Target, a DUF7455 domain-containing protein from Actinomycetes: MTPTLMPPPETAARPTTGERCDRCSAAAKVRILLADGAGDLVFCGHHANKYAEQLVKIAVDYVVDPEVTWRGSDMMSKN

Starting nanobody (VHH): DVQLVESGGGLVQAGGSLRLSCAASGFTGDPSGEYWGRQAPGKGREWVSGIISAIGYIAYASSVKGRFTISRDNAKNTLYLQMNNLKPEDTALYYCARIVYDPTLRRPIEYWGQGTQVTVSS

Computed backbone of the complex, before any changes:
């Protein structure tokens, strides 16, 4: 494993009130953190769940608004 | 036995264009993500552009937006970077990276090429 030159942010935040889903302009509810500071993606609950299987394959971490249940959290936390 | 090989670099005058290629071999399945980075002498690595093909997502660093275009040929398993209106500040070693999910480790793994040099003269 090659260590990163920069640690990931420890305090990644839930999507802000102004942030919009990358796919549909609805309010974002899920933030997906990518490797090596490549940025992050934000999605509404619908698109985060629609793409959950793909997103878990690129995410190093995630933050979910409490009002939303994200299927990807189960995929990342289970064996 | 996985390999990423960049090509297409070279010397070009400011205002010129180059197209970089990154040929992937030995990988099974589709990548989870792919991107180009660059490193100028004496500077840290800079992310340039990335693509997540499965969800149709493409992004660019602000310094190259409008001048560079990332694309992918699925049949050839090759990632491209079209670089237009090149500036001396674009001089760097350009490398591609591929993110592949490892189902045994349950996490993404990054693979890197060795890079291709781009030199832009004024």
């Amino acid at each position: 494993m090659t260590p990163t030159l920069m640690p990931p942010p420890e305090t990644a935040a839930r999507p802000t009130t102004g942030e919009r889903c990358d796919r549909c302009s609805a309010a974002a509810k899920v933030r997906i953190l990518l490797a090596d500071g490549a940025g992050d993606l934000v999605f509404c609950g619908h698109h985060a769940n629609k793409y959950a299987e793909q997103l878990v394959k690129i995410a190093v971490d995630y933050v979910v608004d409490p009002e939303v249940t994200w299927r990807g959290s189960d995929m990342m936390s289970k064996n | 036995d996985v390999q990423l090989v960049e090509s297409g670099g070279g010397l070009v005058q400011a205002g010129g264009s180059l197209r970089l290629s990154c040929a992937a071999s030995g990988f099974t399945g589709d990548p989870s993500g792919e991107y180009w980075g660059r490193q100028a002498p004496g500077k840290g690595r800079e992310w340039v552009s990335g693509i997540i093909s499965a969800i149709g997502y493409i992004a660019y660093a602000s310094s190259v937006k409008g001048r560079f275009t990332i694309s992918r040929d699925n049949a050839k398993n090759t990632l491209y970077l079209q670089m237009n209106n090149l500036k001396p500040e674009d001089t760097a070693l350009y490398y591609c990276a591929r993110i592949v999910y490892d189902p045994t480790l349950r996490r993404p793994i990054e693979y890197w090429g060795q890079g291709t040099q781009v030199t832009v003269s004024s």

The site comprises a target helix bearing Y51, Q54, K57 and I58, strand residues L41 and F43, loops at D22 to R23 and L34 to G39, and the C-terminal K78 and N79. The binder's CDR1 meets the helix, CDR2 lies across the helix, strand and first loop, and CDR3 extends from the second loop to the C terminus.

All structures and binding effects described here come from computation, not experiment. Numbering is sequential along each chain and follows no antibody scheme. Each mutant is compared with the reference, the best design up to that point, and mutated positions always belong to the binder.

Changing E to Q at position 110, in CDR3, is predicted to improve binding. The glutamate sits close to target D36, pairing two negative charges. Glutamine is similar in size but neutral, and it rests against target A35 and hydrogen-bonds to the D36 backbone. Relief of repulsion and the new bond probably both contribute. This mutant becomes the reference.

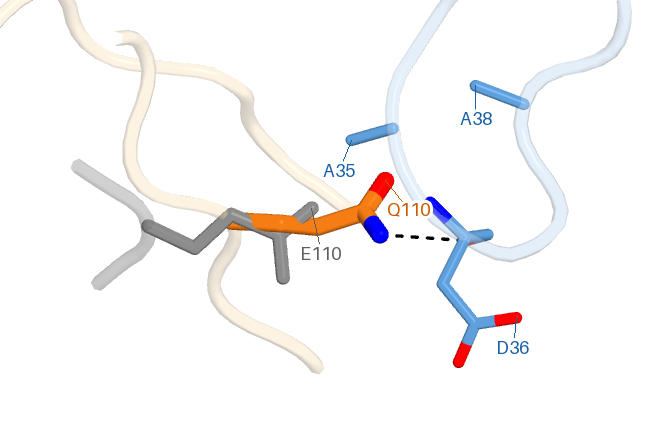
E to Q at position 110 beside target A35, D36 and A38, with the old side chain gray, the new one orange and target residues blue. Dashes in these pictures mark polar contacts in a single prediction; the text follows the consensus of the predictions, so the two can differ.

Predicted affinity decreases when R to E at position 106 is paired with Q to G at position 110, both in CDR3. In the reference, R106 hydrogen-bonds to the backbone of target K78 and touches N79. Glutamate cannot donate such a bond, and glycine removes the side chain that meets target A35 and D36. The mutant cannot be placed reliably on the target, so these explanations remain inferences.

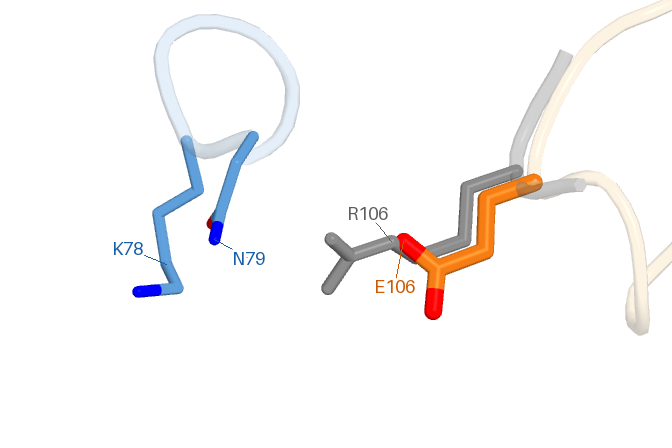
R to E at position 106, with target K78 and N79.

Combining G to F at position 33 in CDR1 with Y to F at position 57 in CDR2 leaves predicted affinity about the same. F33 adds contact with target L34 and I58. F57 keeps its packing against target D22 and L41 and reaches F43, but lacks the hydroxyl that bonded to D22. Binder S32 also loses its bond to the target K57 backbone. Gains and losses may cancel, and neither mutation is kept.

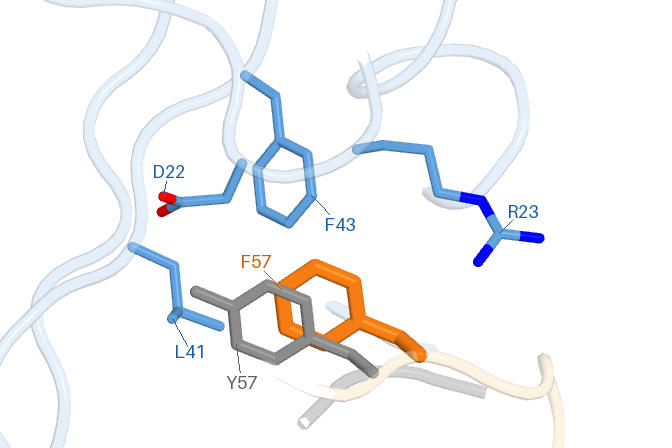
Y to F at position 57, with target D22, R23, L41 and F43.

On its own, Y to L at position 57 is expected to make little difference. Leucine trades the tyrosine's contacts with target D22 and L41 for R23 and F43, and the binder shifts on the site. Neither the ring nor its hydrogen bond appears essential here. The reference stays as it is.

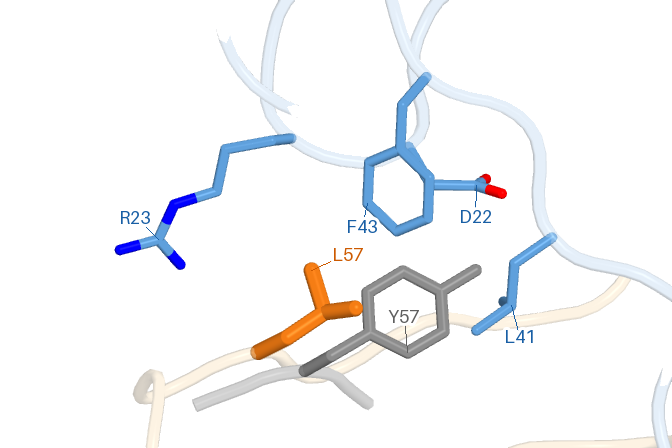
Y to L at position 57, with target D22, R23, L41 and F43.

A mutant with I to L at position 55 in CDR2 and R to Q at position 106 is predicted to impair binding. I55 normally lies against Y51 and Q54 of the target helix. Leucine branches differently and may fit less well, while the shorter glutamine may fail to reach target K78. No dependable model of the complex is available to separate these possibilities.

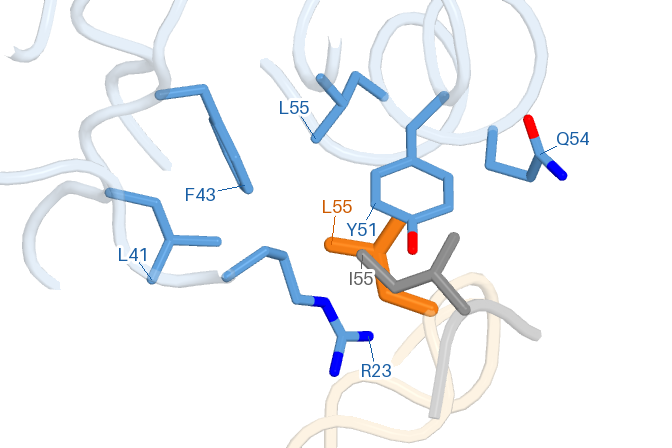
I to L at position 55, with nearby target residues including R23, Y51 and Q54.

Together, G to K at position 56 in CDR2 and P to A at position 108 in CDR3 are expected to hurt. In the reference, the G56 backbone bonds to target R23, and P108 rests on target I58. Lysine would bring a positive charge near that arginine, and alanine offers less surface and rigidity than proline. Either could matter, but the mutant's placement is uncertain.

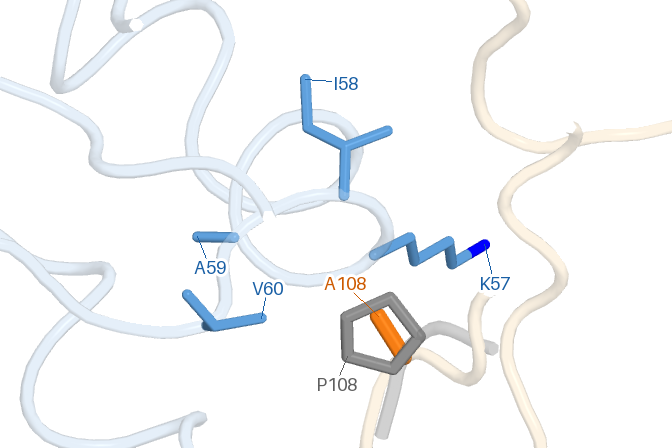
P to A at position 108, with target K57, I58, A59 and V60.

With S to F at position 32 and Y to D at position 35, both in CDR1, predicted affinity decreases sharply. The small S32 fits against target K57 and I58, where phenylalanine may be too bulky. Y35 covers target G37 and A38 and bonds to the D36 backbone, so aspartate would replace a packing ring with a negative charge near an acidic residue. This reasoning rests on the reference, as the mutant yields no trustworthy arrangement.

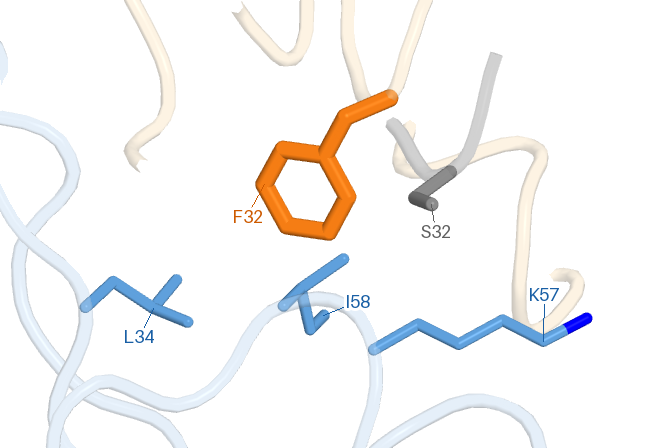
S to F at position 32, with target L34, K57 and I58.

Pairing S to I at position 32 with Q to R at position 110 is predicted to impair binding severely. Isoleucine has no hydroxyl to bond with the target K57 backbone, and arginine may be too long to reproduce the glutamine's fit at target A35 and D36. The geometry is again unresolved, but offering D36 an opposite charge does not rescue this pair.

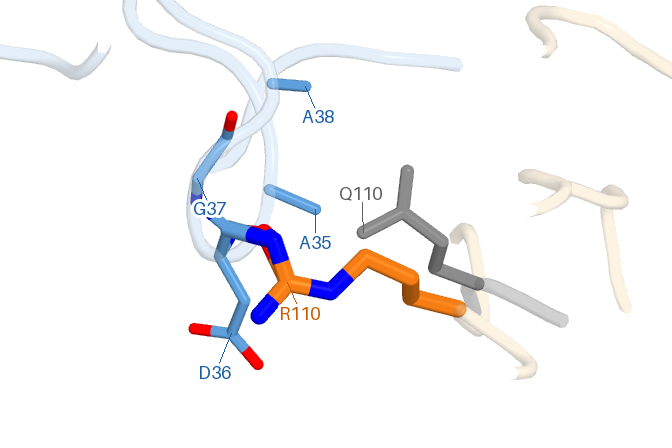
Q to R at position 110, with target A35, D36, G37 and A38.

Introducing I to N at position 55 and R to F at position 107 decreases predicted affinity. The polar N55 leaves target Y51 and only grazes Q54. In CDR3, F107 reaches target V60, whereas arginine had no stable partner. The binder also shifts, losing the bond from S32 to target K57. The added contact apparently fails to offset the losses along the helix.

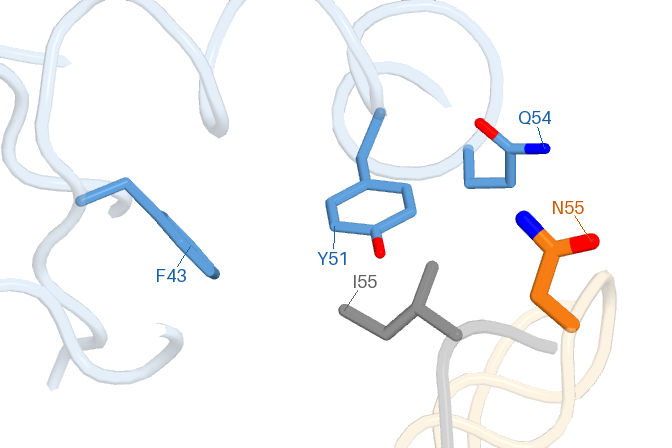
I to N at position 55, with target F43, Y51 and Q54.

The combination of S to D at position 32 and Y to L at position 57 is expected to help. D32 stays against target K57, though without the serine's backbone bond or I58 contact. As the binder shifts, L57 meets target D22, R23 and F43, and framework W47 reaches target L41. Since L57 alone was neutral, the gain probably involves D32, alone or with the leucine. Attraction to the lysine is plausible, although no salt bridge is modelled. Both mutations enter the reference.

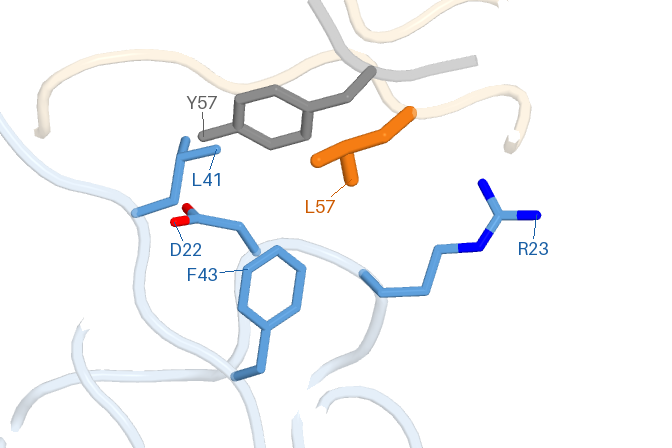
Y to L at position 57, with target D22, R23, L41 and F43.

Predicted affinity increases greatly with G to Y at position 33 and Y to W at position 101. Where glycine hardly reached target I58, tyrosine lies against L34, A38 and I58 and hydrogen-bonds to the A38 backbone. In CDR3, the larger W101 keeps target K57 and adds N79. Binder W47 also gains a bond to the target A38 backbone. Filling a hydrophobic space while pairing with the loop backbone may explain much of the gain, but neither mutation is tested alone. Both are carried forward.

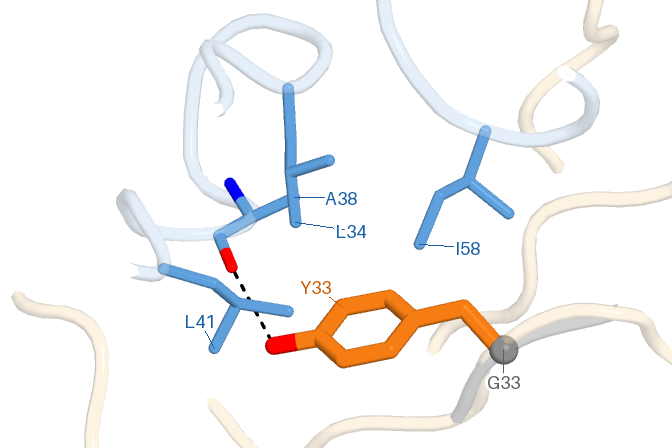
G to Y at position 33, with target L34, A38, L41 and I58.

Changing D to S at position 32 along with I to L at position 52 is predicted to impair binding. Serine now makes only glancing contact with target K57, while L52 in CDR2 meets target I58 as isoleucine did. Farther away, binder W101 loses target N79, and binder R106 loses its bond to K78. The result fits a preference for aspartate at position 32, though the altered branching at 52 may share responsibility.

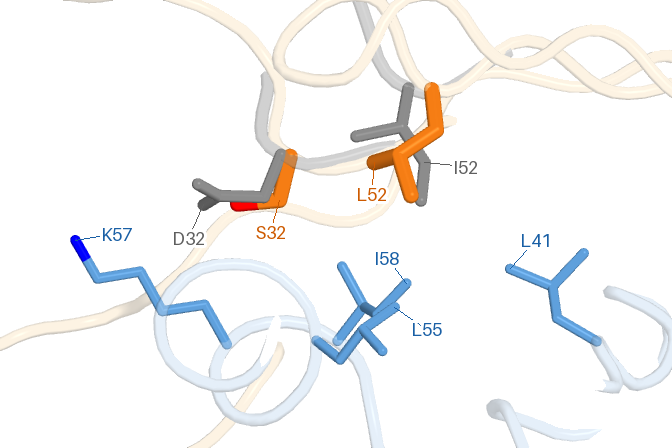
I to L at position 52 and D to S at position 32, with target L41, L55, K57 and I58.

The mutations Y to F at position 33 and I to P at position 52 are expected to hurt substantially. F33 retains the ring's packing but cannot bond to target A38. P52 contacts target L41 in place of I58, and binder I55 loses its backbone bond to target R23, suggesting that proline distorts CDR2. The two effects cannot be separated.

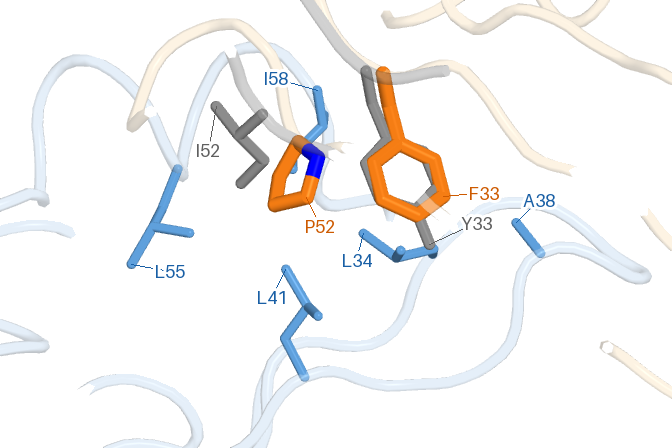
Y to F at position 33 and I to P at position 52, with target L34, A38, L41, L55 and I58.

The single mutation Y to I at position 35 decreases predicted affinity. Isoleucine still touches target A38 but no longer covers G37, and binder Y33 and W47 both lose their bonds to the A38 backbone. The tyrosine thus seems to support its neighbours' hold on this loop as well as making its own contacts.

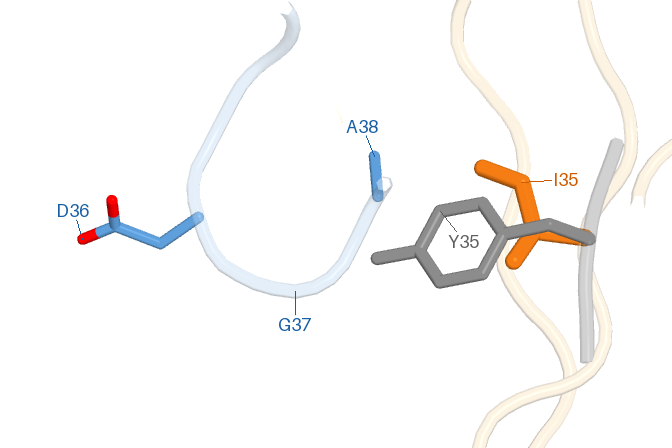
Y to I at position 35, with target D36, G37 and A38.

When L to Y at position 57 accompanies Q to A at position 110, predicted affinity decreases steeply. Tyrosine touches the same target residues as leucine, whereas alanine gives up the packing on target A35 and the bond to the D36 backbone. The contacts point toward position 110, although a cost from tyrosine cannot be excluded.

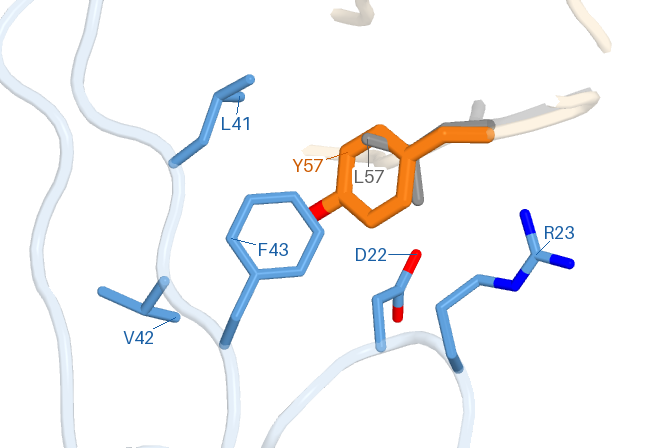
L to Y at position 57, with target D22, R23, L41, V42 and F43.

Making G to D at position 29 in CDR1 together with L to Y at position 57 is expected to hurt. Position 29 has no consistent target contact with either residue. Y57 gains a hydrogen bond to target D22 but loses contact with R23. Leucine may suit this reference better, or aspartate may disturb CDR1; the contacts do not settle the cause.

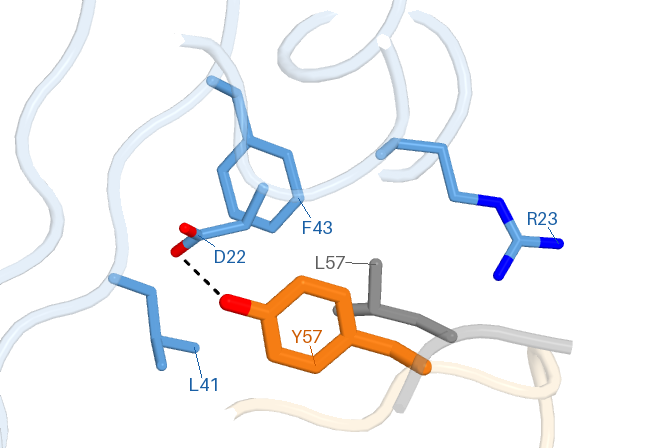
L to Y at position 57, with target D22, R23, L41 and F43.

Predicted affinity is essentially unchanged by G to Y at position 56. The hydrogen bond to target R23 comes from the binder backbone and survives, while the ring adds no contact. The position appears to tolerate bulk without benefiting from it, and the reference keeps glycine.

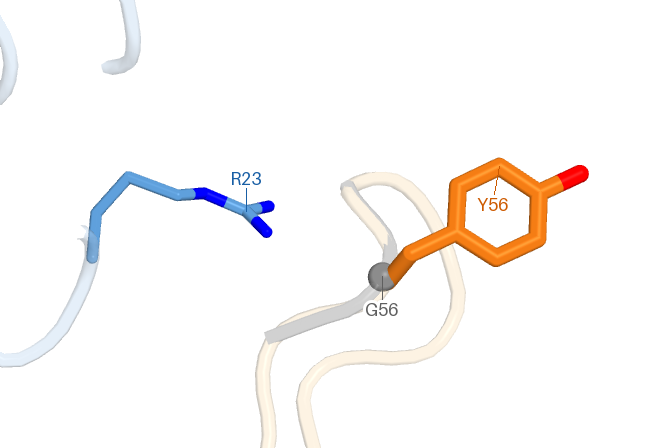
G to Y at position 56, with target R23.

In CDR3, I to M at position 99 is predicted to impair binding. Methionine retains the contact with target I58 and extends to A35, but binder Q110 loses both its A35 contact and its bond to the D36 backbone. The longer side chain seems to displace a more useful neighbour, so isoleucine is retained.

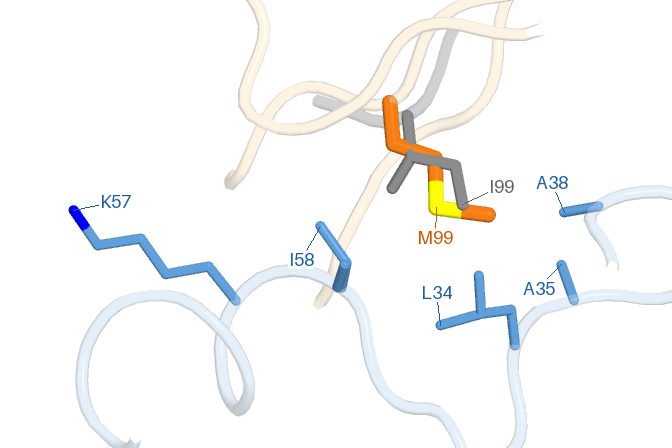
I to M at position 99, with target L34, A35, A38, K57 and I58.

The best design in the series carries S to D at position 32, G to Y at position 33, Y to L at position 57, Y to W at position 101 and E to Q at position 110. Its predicted binding is far better than that of the start, and its interface is modelled with confidence.

Final sequence: DVQLVESGGGLVQAGGSLRLSCAASGFTGDPDYEYWGRQAPGKGREWVSGIISAIGLIAYASSVKGRFTISRDNAKNTLYLQMNNLKPEDTALYYCARIVWDPTLRRPIQYWGQGTQVTVSS

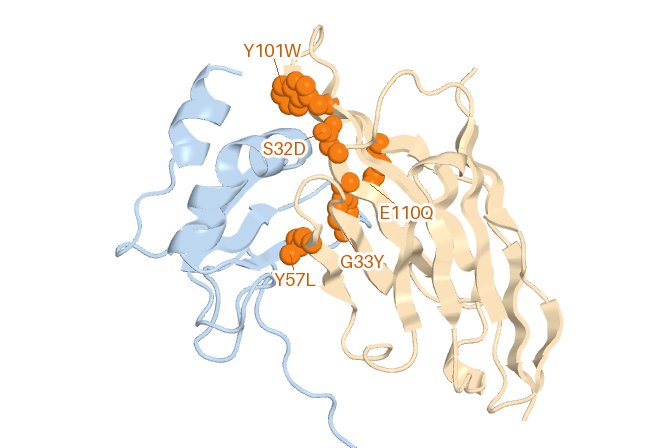
The final complex, with the target pale blue, the binder pale orange and side chains that differ from the start as orange spheres.

The predictions favor a binder that surrounds target I58 with hydrophobic side chains, here Y33, I52, I99 and P108, and places I55 against target Y51 and Q54. They also favor hydrogen bonds to the target's loop backbone, from Y33 and W47 to A38 and from a neutral Q110 to D36, with Y35 covering the loop and framework R45 forming a salt bridge to D36. Target K57 is best served by the small, acidic D32 and the aromatic W101, each selected as part of a pair. Binder L57 covers target L41 and F43, the CDR2 backbone bonds to target R23, and binder R106 holds the target's C terminus.

The clearest things to avoid, judging from single mutations, are a negative charge at position 110, isoleucine in place of the ring at 35, and a longer methionine at 99. Paired mutations argue less directly against bulky hydrophobic residues at 32, proline at 52, and replacing binder I55, R106, P108 or Q110. Extra contact is expected to help most when it leaves the hydrogen bonds to the target's D36 and A38 backbone intact.